The target is a bacterial addiction module toxin of the HicA family.

Target sequence: MAPRTFDRDLRDLLQAAGCRMIRQGKGSHEIWTSPAGGTSFAVPVGIASRHTANAILKQAGLKKAF

Starting nanobody, numbered sequentially along the chain like the target: QVQLQESGGGLVQAGGSLRLSCAASGSISSIYVSGWYRQAPGKEREFVAAILSDDTTNYADSVKGRFTISRDNAKNTVYLQMNSLKPEDTAVYYCAVYLTGPYRRQYWGQGTQVTVSS

Here is the predicted structure of the unmutated complex.
């Protein structure tokens, strides 16, 4: 059965590229940082759109994957 | 689907160098990122280095300036050059790739032991 969200795929890709989750935010958000240690960014739960997943990759400094 | 074969591990004295290789076969055109991870006994697996399809590279802070990730596209092989090795670099080193498209997920090699003696 195909995944209903991009949640697992996005997080696996972020980790593969060297991003790390640095803390659990309030609610359903996680806070991640890029490998360069520059900007942190939020990763929500329940990512239904490939466009949302690709937008988060852009915030991480990564090109589209979805 | 992709298959990964690591090589190049071994025993080396502190201050020495090793080069790890990771040869990839299968759906290699779908590889988005290739990387190296390591796991020391009793510790969690940790990120070491990654190289993206556009040749952008990322490194863990603990290895910056000592390790270099590179790729030879003709051989479908990713390398990790490890210089100025320290005993704390002792670990099993794993090659991993993330594929996009229909085989989307992360794939792992079997690992190669690196032991750095003081």
């Amino acid at each position: 059965m195909a995944p209903r969200t991009f949640d697992r795929d996005l997080r696996d890709l972020l980790q593969a590229a060297g991003c790390r989750m640095i803390r659990q935010g309030k609610g359903s958000h996680e806070i991640w940082t890029s490998p360069a240690g520059g900007t942190s960014f939020a990763v929500p739960v329940g990512i239904a759109s490939r466009h949302t997943a690709n937008a988060i990759l852009k915030q991480a400094g990564l090109k589209k994957a979805f | 689907q992709v298959q990964l074969q690591e090589s190049g591990g071994g025993l080396v004295q502190a201050g020495g160098s090793l080069r790890l290789s990771c040869a990839a076969s299968g759906s290699i055109s779908s590889i988005y990122v290739s990387g190296w991870y390591r796991q020391a006994p009793g510790k969690e697996r940790e990120f070491v280095a990654a190289i993206l399809s556009d040749d952008t590279t990322n490194y863990a802070d603990s290895v910056k300036g000592r390790f270099t990730i590179s790729r030879d596209n003709a051989k479908n092989t990713v390398y990790l050059q490890m210089n100025s090795l320290k005993p704390e670099d002792t670990a099993v080193y794993y090659c991993a790739v993330y594929l996009t498209g229909p085989y989307r997920r992360q794939y792992w090699g079997q690992g190669t032991q690196v032991t750095v003696s003081s």

All structures and binding effects here are predictions from modelled interfaces, not measurements.

The first mutant changes the binder's tyrosine 32 to phenylalanine in CDR1 and serine 53 to alanine in CDR2. Tyr32 rests against target Leu13, Lys63 and Ala65 and hydrogen-bonds to the Lys63 backbone, while Ser53 only grazes Lys63. The model estimates that the pair diminishes binding. Phe32 keeps the packing but has no hydroxyl for the hydrogen bond, a plausible cost, although Ala53 also loses touch with the target.

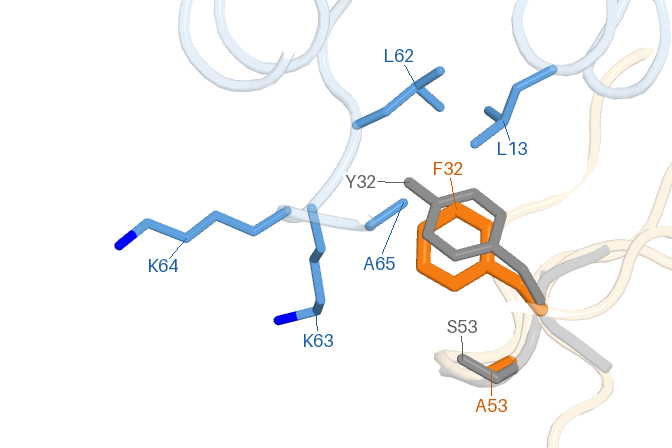
Tyrosine 32 to phenylalanine and serine 53 to alanine near target Leu13, Lys63 and Ala65, with old side chains gray, new ones orange and target residues blue. Dashes in these pictures mark polar contacts in a single prediction; the discussion ignores those that don't recur across predictions.

With the starting design still the baseline, CDR2 takes aspartate 54 to isoleucine and asparagine 58 to tyrosine. Asp54 brushes target Lys63; Asn58 hydrogen-bonds to the Ala17 backbone and lies against Pro35. The predicted outcome is a large loss of affinity. The complex cannot be modelled reliably, so no contacts are available to explain the loss.

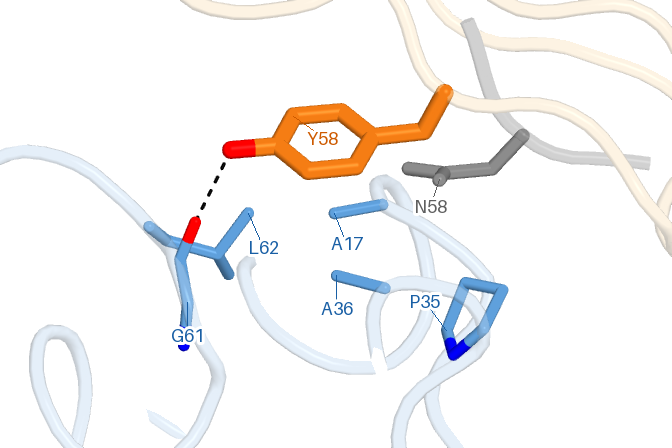
Asparagine 58 to tyrosine beside target Ala17, Pro35 and Ala36.

Another mutant changes tyrosine 32 to glutamate, replacing the ring that spans target Leu13, Lys63 and Ala65. Predicted affinity falls relative to the baseline. Glu32 scarcely reaches Leu13 and forms no salt bridge with Lys63, suggesting that a charged group suits this largely nonpolar patch poorly.

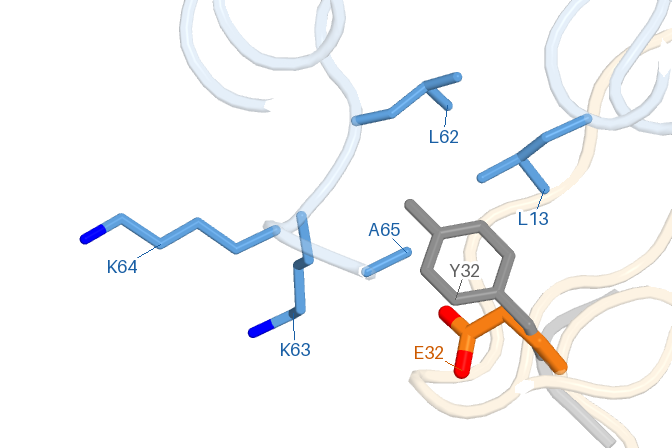
Tyrosine 32 to glutamate near target Leu13, Lys63 and Ala65.

Serine 53 to threonine, at the fringe near target Lys63, is next paired with tyrosine 98 to phenylalanine in CDR3. Tyr98 hydrogen-bonds to the target's Asp9 backbone and contacts Asp12 and Leu13. The model estimates that binding improves, and this mutant becomes the baseline. Phe98 settles on Leu13 and Ala16, binder Gln106 gains a hydrogen bond to Asp12, and Thr53 makes no lasting contact. Losing the hydroxyl may free the ring to sit on the nonpolar part of the helix, though neither substitution is tested alone.

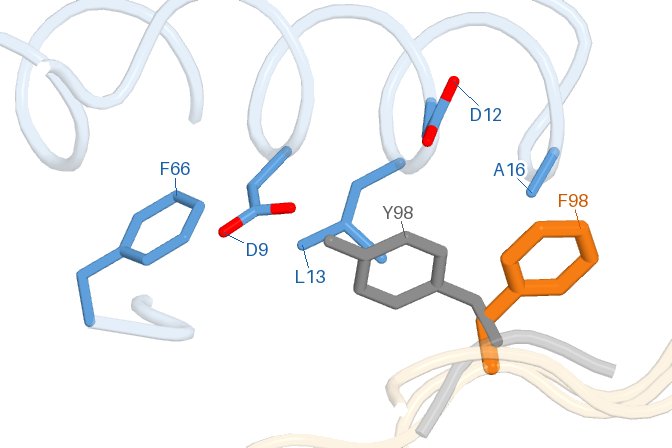
Tyrosine 98 to phenylalanine among target Asp9, Asp12, Leu13 and Ala16.

Arginine 105 to histidine alters a CDR3 residue with no stable target contact in this baseline. The prediction is a loss of affinity. His105 makes no contact either, but binder Phe98 shifts from target Ala16 toward Asp9 and Asp12, and Gln106 loses its hydrogen bond. The effect is probably indirect, through the shape of the loop.

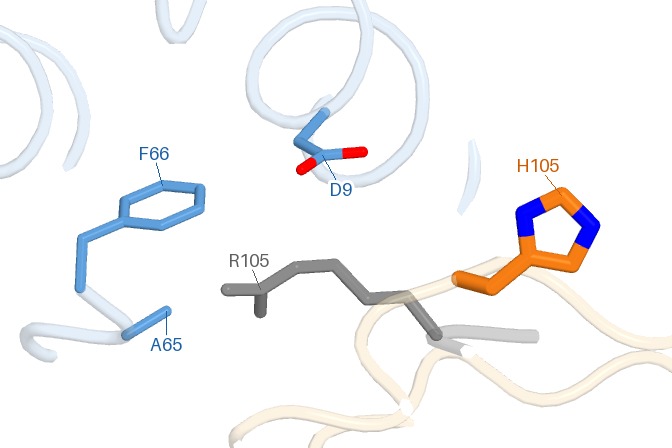
Arginine 105 to histidine near target Asp9, Ala65 and Phe66.

Valine 33 to isoleucine enlarges a CDR1 side chain that sits on target Ala16. For this variant, predicted affinity rises, and the substitution is carried forward. Ile33 covers Ala17 as well as Ala16. Alanines leave a shallow nonpolar surface on a helix, and the extra carbon likely fills the space above it more completely.

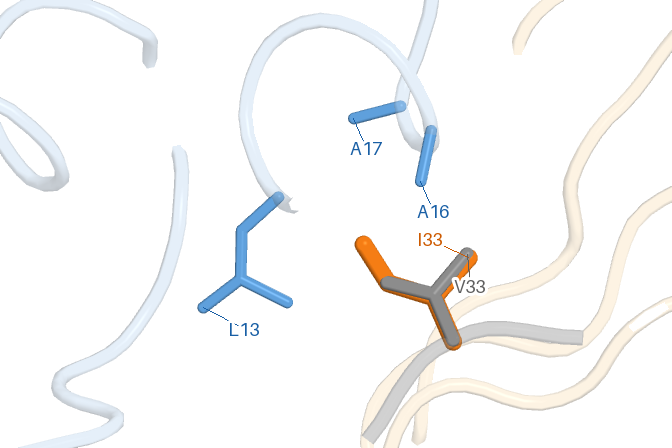
Valine 33 to isoleucine against target Leu13, Ala16 and Ala17.

The following mutant combines isoleucine 33 to valine with serine 34 to threonine. Ile33 covers target Ala16 and Ala17, whereas Ser34 has no regular partner on the target. The model estimates weaker binding. Val33 only skims Ala16, framework Phe47 loses its contact there, and Thr34 adds none. This fits the preference for isoleucine, although the threonine may contribute.

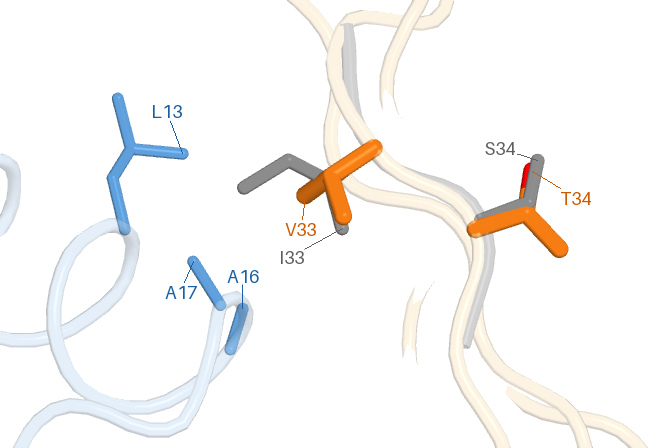
Isoleucine 33 to valine and serine 34 to threonine near target Ala16 and Ala17.

Aspartate 54 to glycine removes a CDR2 side chain that now leans on target Lys63. The predicted outcome is essentially no change in affinity, and the baseline stands. Gly54 loses the contact, but neighboring Thr53 takes it up, which may be why the aspartate is dispensable.

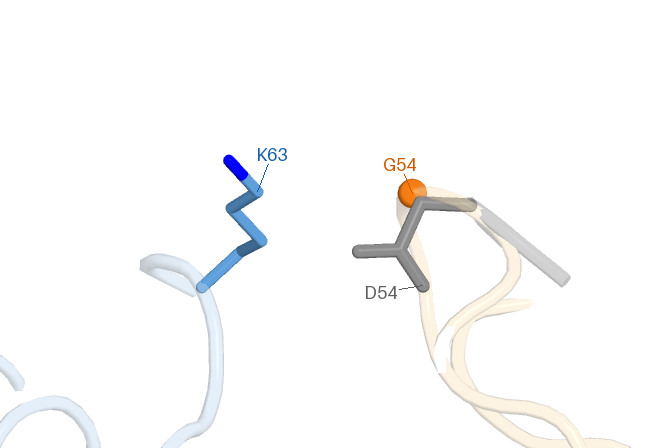
Aspartate 54 to glycine beside target Lys63.

Tyrosine 32 to leucine puts an aliphatic group in place of the ring that contacts target Leu13, Lys63 and Ala65. Predicted affinity drops below the baseline. Leu32 retains Leu13 and Lys63 but misses Ala65 and cannot hydrogen-bond to the Lys63 backbone. Hydrophobicity alone seems insufficient here.

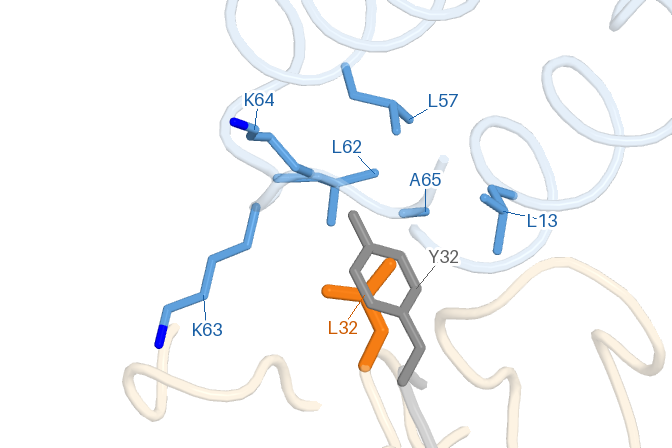
Tyrosine 32 to leucine among target Leu13, Leu62, Lys63 and Ala65.

The next mutant joins leucine 52 to isoleucine in CDR2 with threonine 100 to proline in CDR3. Leu52 contacts target Leu62, and Thr100 contacts Ala65. The model estimates a boost in binding, so both substitutions enter the baseline. Each new residue keeps its predecessor's partner. In addition, binder Gly101 forms a backbone-to-backbone hydrogen bond with Ala65, and Pro102 and Tyr103 meet target Pro3. Proline restricts backbone rotation and may hold CDR3 in a favorable shape, but its effect cannot be separated from that of Ile52.

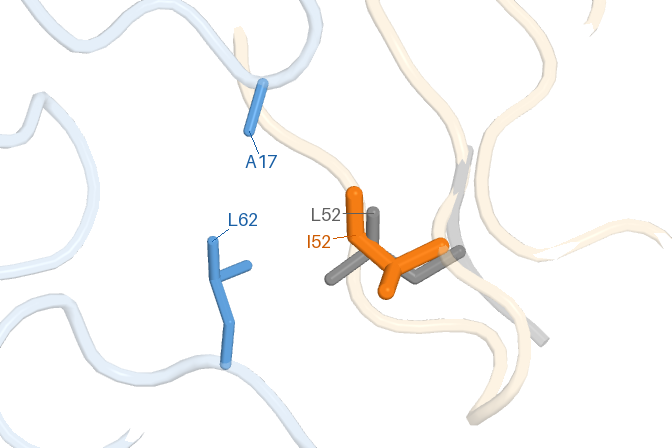
Leucine 52 to isoleucine near target Ala17 and Leu62.

In CDR1, tyrosine 32 to asparagine is combined with isoleucine 33 to valine. The original pair covers target Leu13, Ala16, Ala17, Lys63 and Ala65. A large loss of affinity is predicted. Asn32 preserves the hydrogen bond to the Lys63 backbone but not the packing on that residue, while Val33 still reaches the helix. Binder Pro102 loses target Pro3, and Tyr103 its hydrogen bond to Met1. The smaller side chains may seat the binder less well, with effects extending to CDR3.

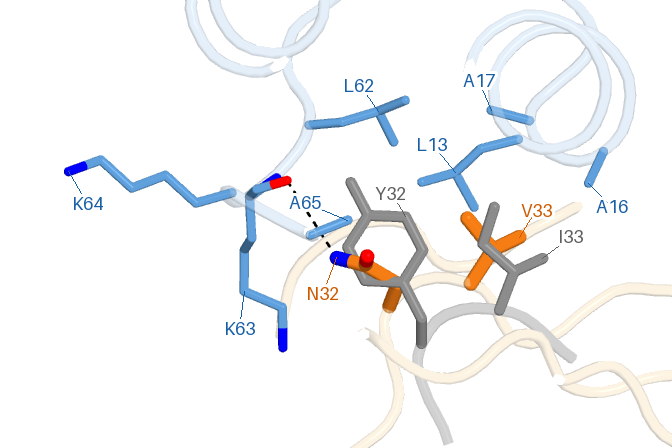
Tyrosine 32 to asparagine and isoleucine 33 to valine near target Leu13, Ala16, Lys63 and Ala65.

Tyrosine 32 to phenylalanine is then paired with aspartate 54 to leucine. Both original residues touch target Lys63, the tyrosine also through a hydrogen bond. For this variant, predicted affinity falls steeply. Phe32 again keeps the packing without the bond, and Leu54 finds no stable contact. Since glycine is tolerated at 54, losing the aspartate is an unlikely explanation by itself; the missing hydroxyl and an exposed leucine may both cost.

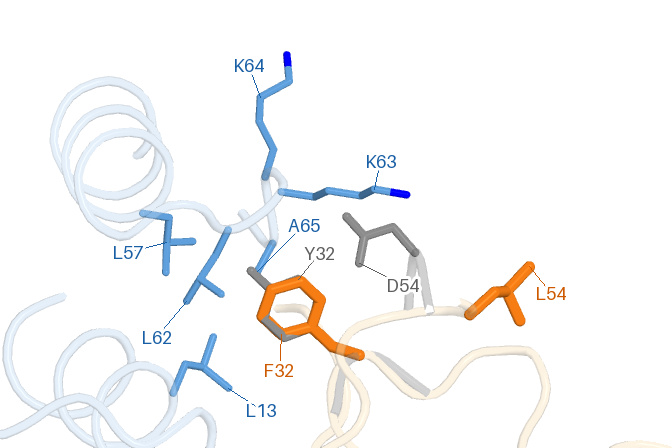
Tyrosine 32 to phenylalanine and aspartate 54 to leucine around target Leu13, Lys63 and Ala65.

Another mutant carries isoleucine 52 to valine and phenylalanine 98 to leucine. Ile52 rests on target Leu62, and Phe98 on Leu13 and Ala16. The model estimates that binding is greatly diminished. Val52 hardly reaches Leu62, Leu98 keeps only Leu13, and CDR3 residues 100 to 102 lose their hold on Ala65 and Pro3. Shrinking both side chains probably leaves the nonpolar center underfilled.

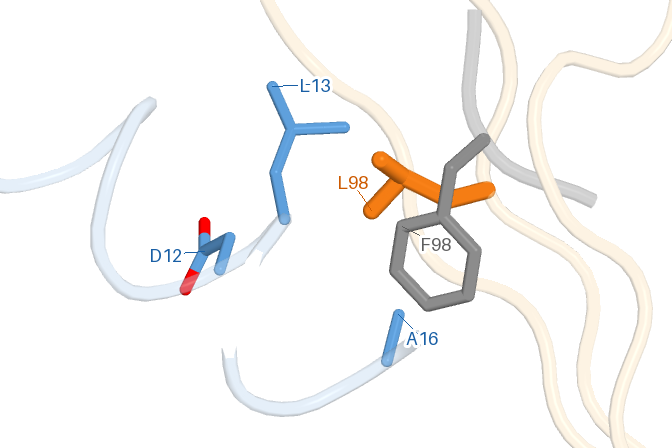
Phenylalanine 98 to leucine beside target Asp12, Leu13 and Ala16.

Isoleucine 33 to serine places a small polar group where the binder covers target Ala16 and Ala17. The predicted result is a large loss of affinity. Ser33 makes only glancing contact with Ala16, and CDR3 loosens from the target's N-terminus. A new salt bridge from binder Arg105 to target Asp9 evidently does not compensate. The ordering of isoleucine, valine and serine suggests that this position needs nonpolar bulk.

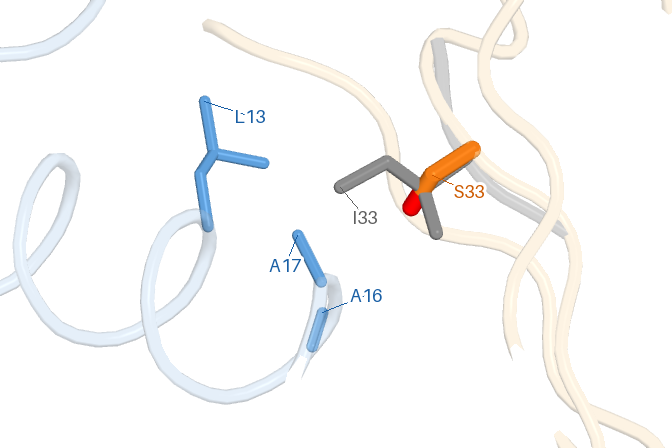
Isoleucine 33 to serine near target Leu13, Ala16 and Ala17.

In CDR3, tyrosine 103 to histidine accompanies arginine 104 to lysine. Tyr103 lies on target Met1 and Pro3 and hydrogen-bonds to the Met1 backbone. Arg104 runs along Arg8, Asp9 and Asp12, forming a salt bridge with Asp12 despite the like charge of Arg8 nearby. Predicted affinity declines relative to the baseline. His103 just brushes Arg4 and Asp9, and Lys104 keeps only its backbone hydrogen bond to Asp9. These seemingly conservative substitutions give up both the N-terminal packing and the salt bridge, and either loss could matter.

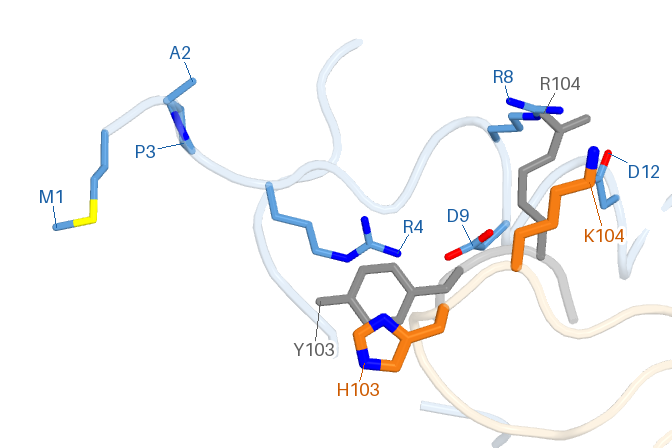
Tyrosine 103 to histidine and arginine 104 to lysine near target Met1, Pro3, Arg8, Asp9 and Asp12.

Asparagine 58 to aspartate alters the CDR2 residue that hydrogen-bonds to the target's Ala17 backbone and touches Pro35. The model estimates much weaker binding. Asp58 contacts Pro35 and Ala36, but the hydrogen bond is gone. An amide can donate to a backbone carbonyl at the end of a helix, whereas a carboxylate cannot and is likely repelled.

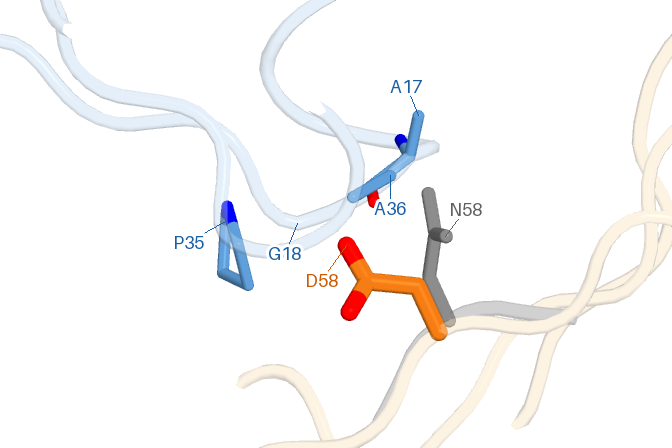
Asparagine 58 to aspartate beside target Ala17, Gly18, Pro35 and Ala36.

A further CDR3 mutant combines phenylalanine 98 to tyrosine with glutamine 106 to leucine. Phe98 sits on target Leu13 and Ala16, and Gln106 hydrogen-bonds to Asp12. The predicted outcome is a large loss of affinity. Tyr98 returns to the Asp9 backbone, Leu106 trades the hydrogen bond for packing on Asp12, Gln15 and Ala16, and residues 100 to 102 lose Ala65 and Pro3. Together the substitutions appear to pull the loop out of position.

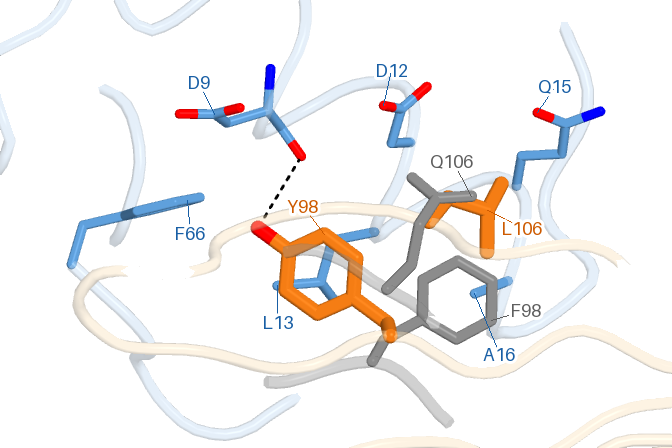
Phenylalanine 98 to tyrosine and glutamine 106 to leucine along target Asp9, Asp12, Leu13, Gln15 and Ala16.

The best design overall is the tenth mutant, which carries Ile33, Ile52, Thr53, Phe98 and Pro100. Its interface is modelled with confidence, and it is predicted to bind far better than the starting nanobody.

Final sequence: QVQLQESGGGLVQAGGSLRLSCAASGSISSIYISGWYRQAPGKEREFVAAIITDDTTNYADSVKGRFTISRDNAKNTVYLQMNSLKPEDTAVYYCAVFLPGPYRRQYWGQGTQVTVSS

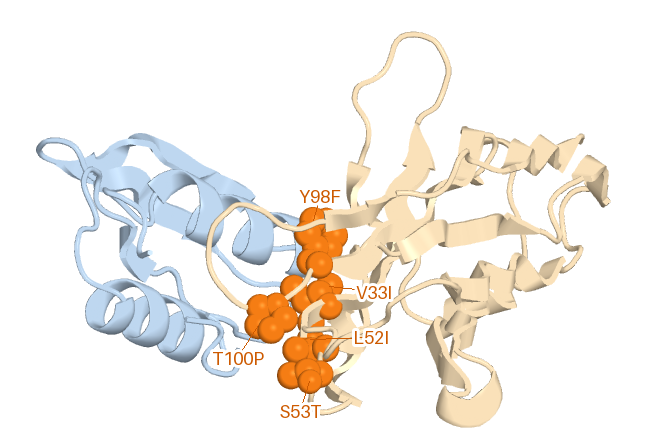
The final complex, with the target pale blue, the binder pale orange and side chains that differ from the start shown as orange spheres.

The predictions favor a binder that covers the target's Leu13, Ala16 and Ala17 with sizeable nonpolar side chains: isoleucine at 33 and, on evidence from paired substitutions, phenylalanine at 98, with framework Tyr37 and Phe47 alongside. Ile52 covers target Leu62, while Pro100 and Gly101 lay CDR3 against Ala65.

Around this center, the predictions favor precisely placed polar groups. Position 32 does best with tyrosine, which offers both a broad ring and a hydrogen bond to the target's Lys63 backbone, and position 58 with asparagine for the Ala17 backbone. Tyr103 meets the target's N-terminus, and Arg104 and Gln106 engage Asp12, although these three are only varied in pairs. Position 54 tolerates glycine. The changes to avoid are shrinking the central hydrophobic residues, placing acids at 32 or 58, and disturbing the shape of CDR3, even through a peripheral residue such as Arg105.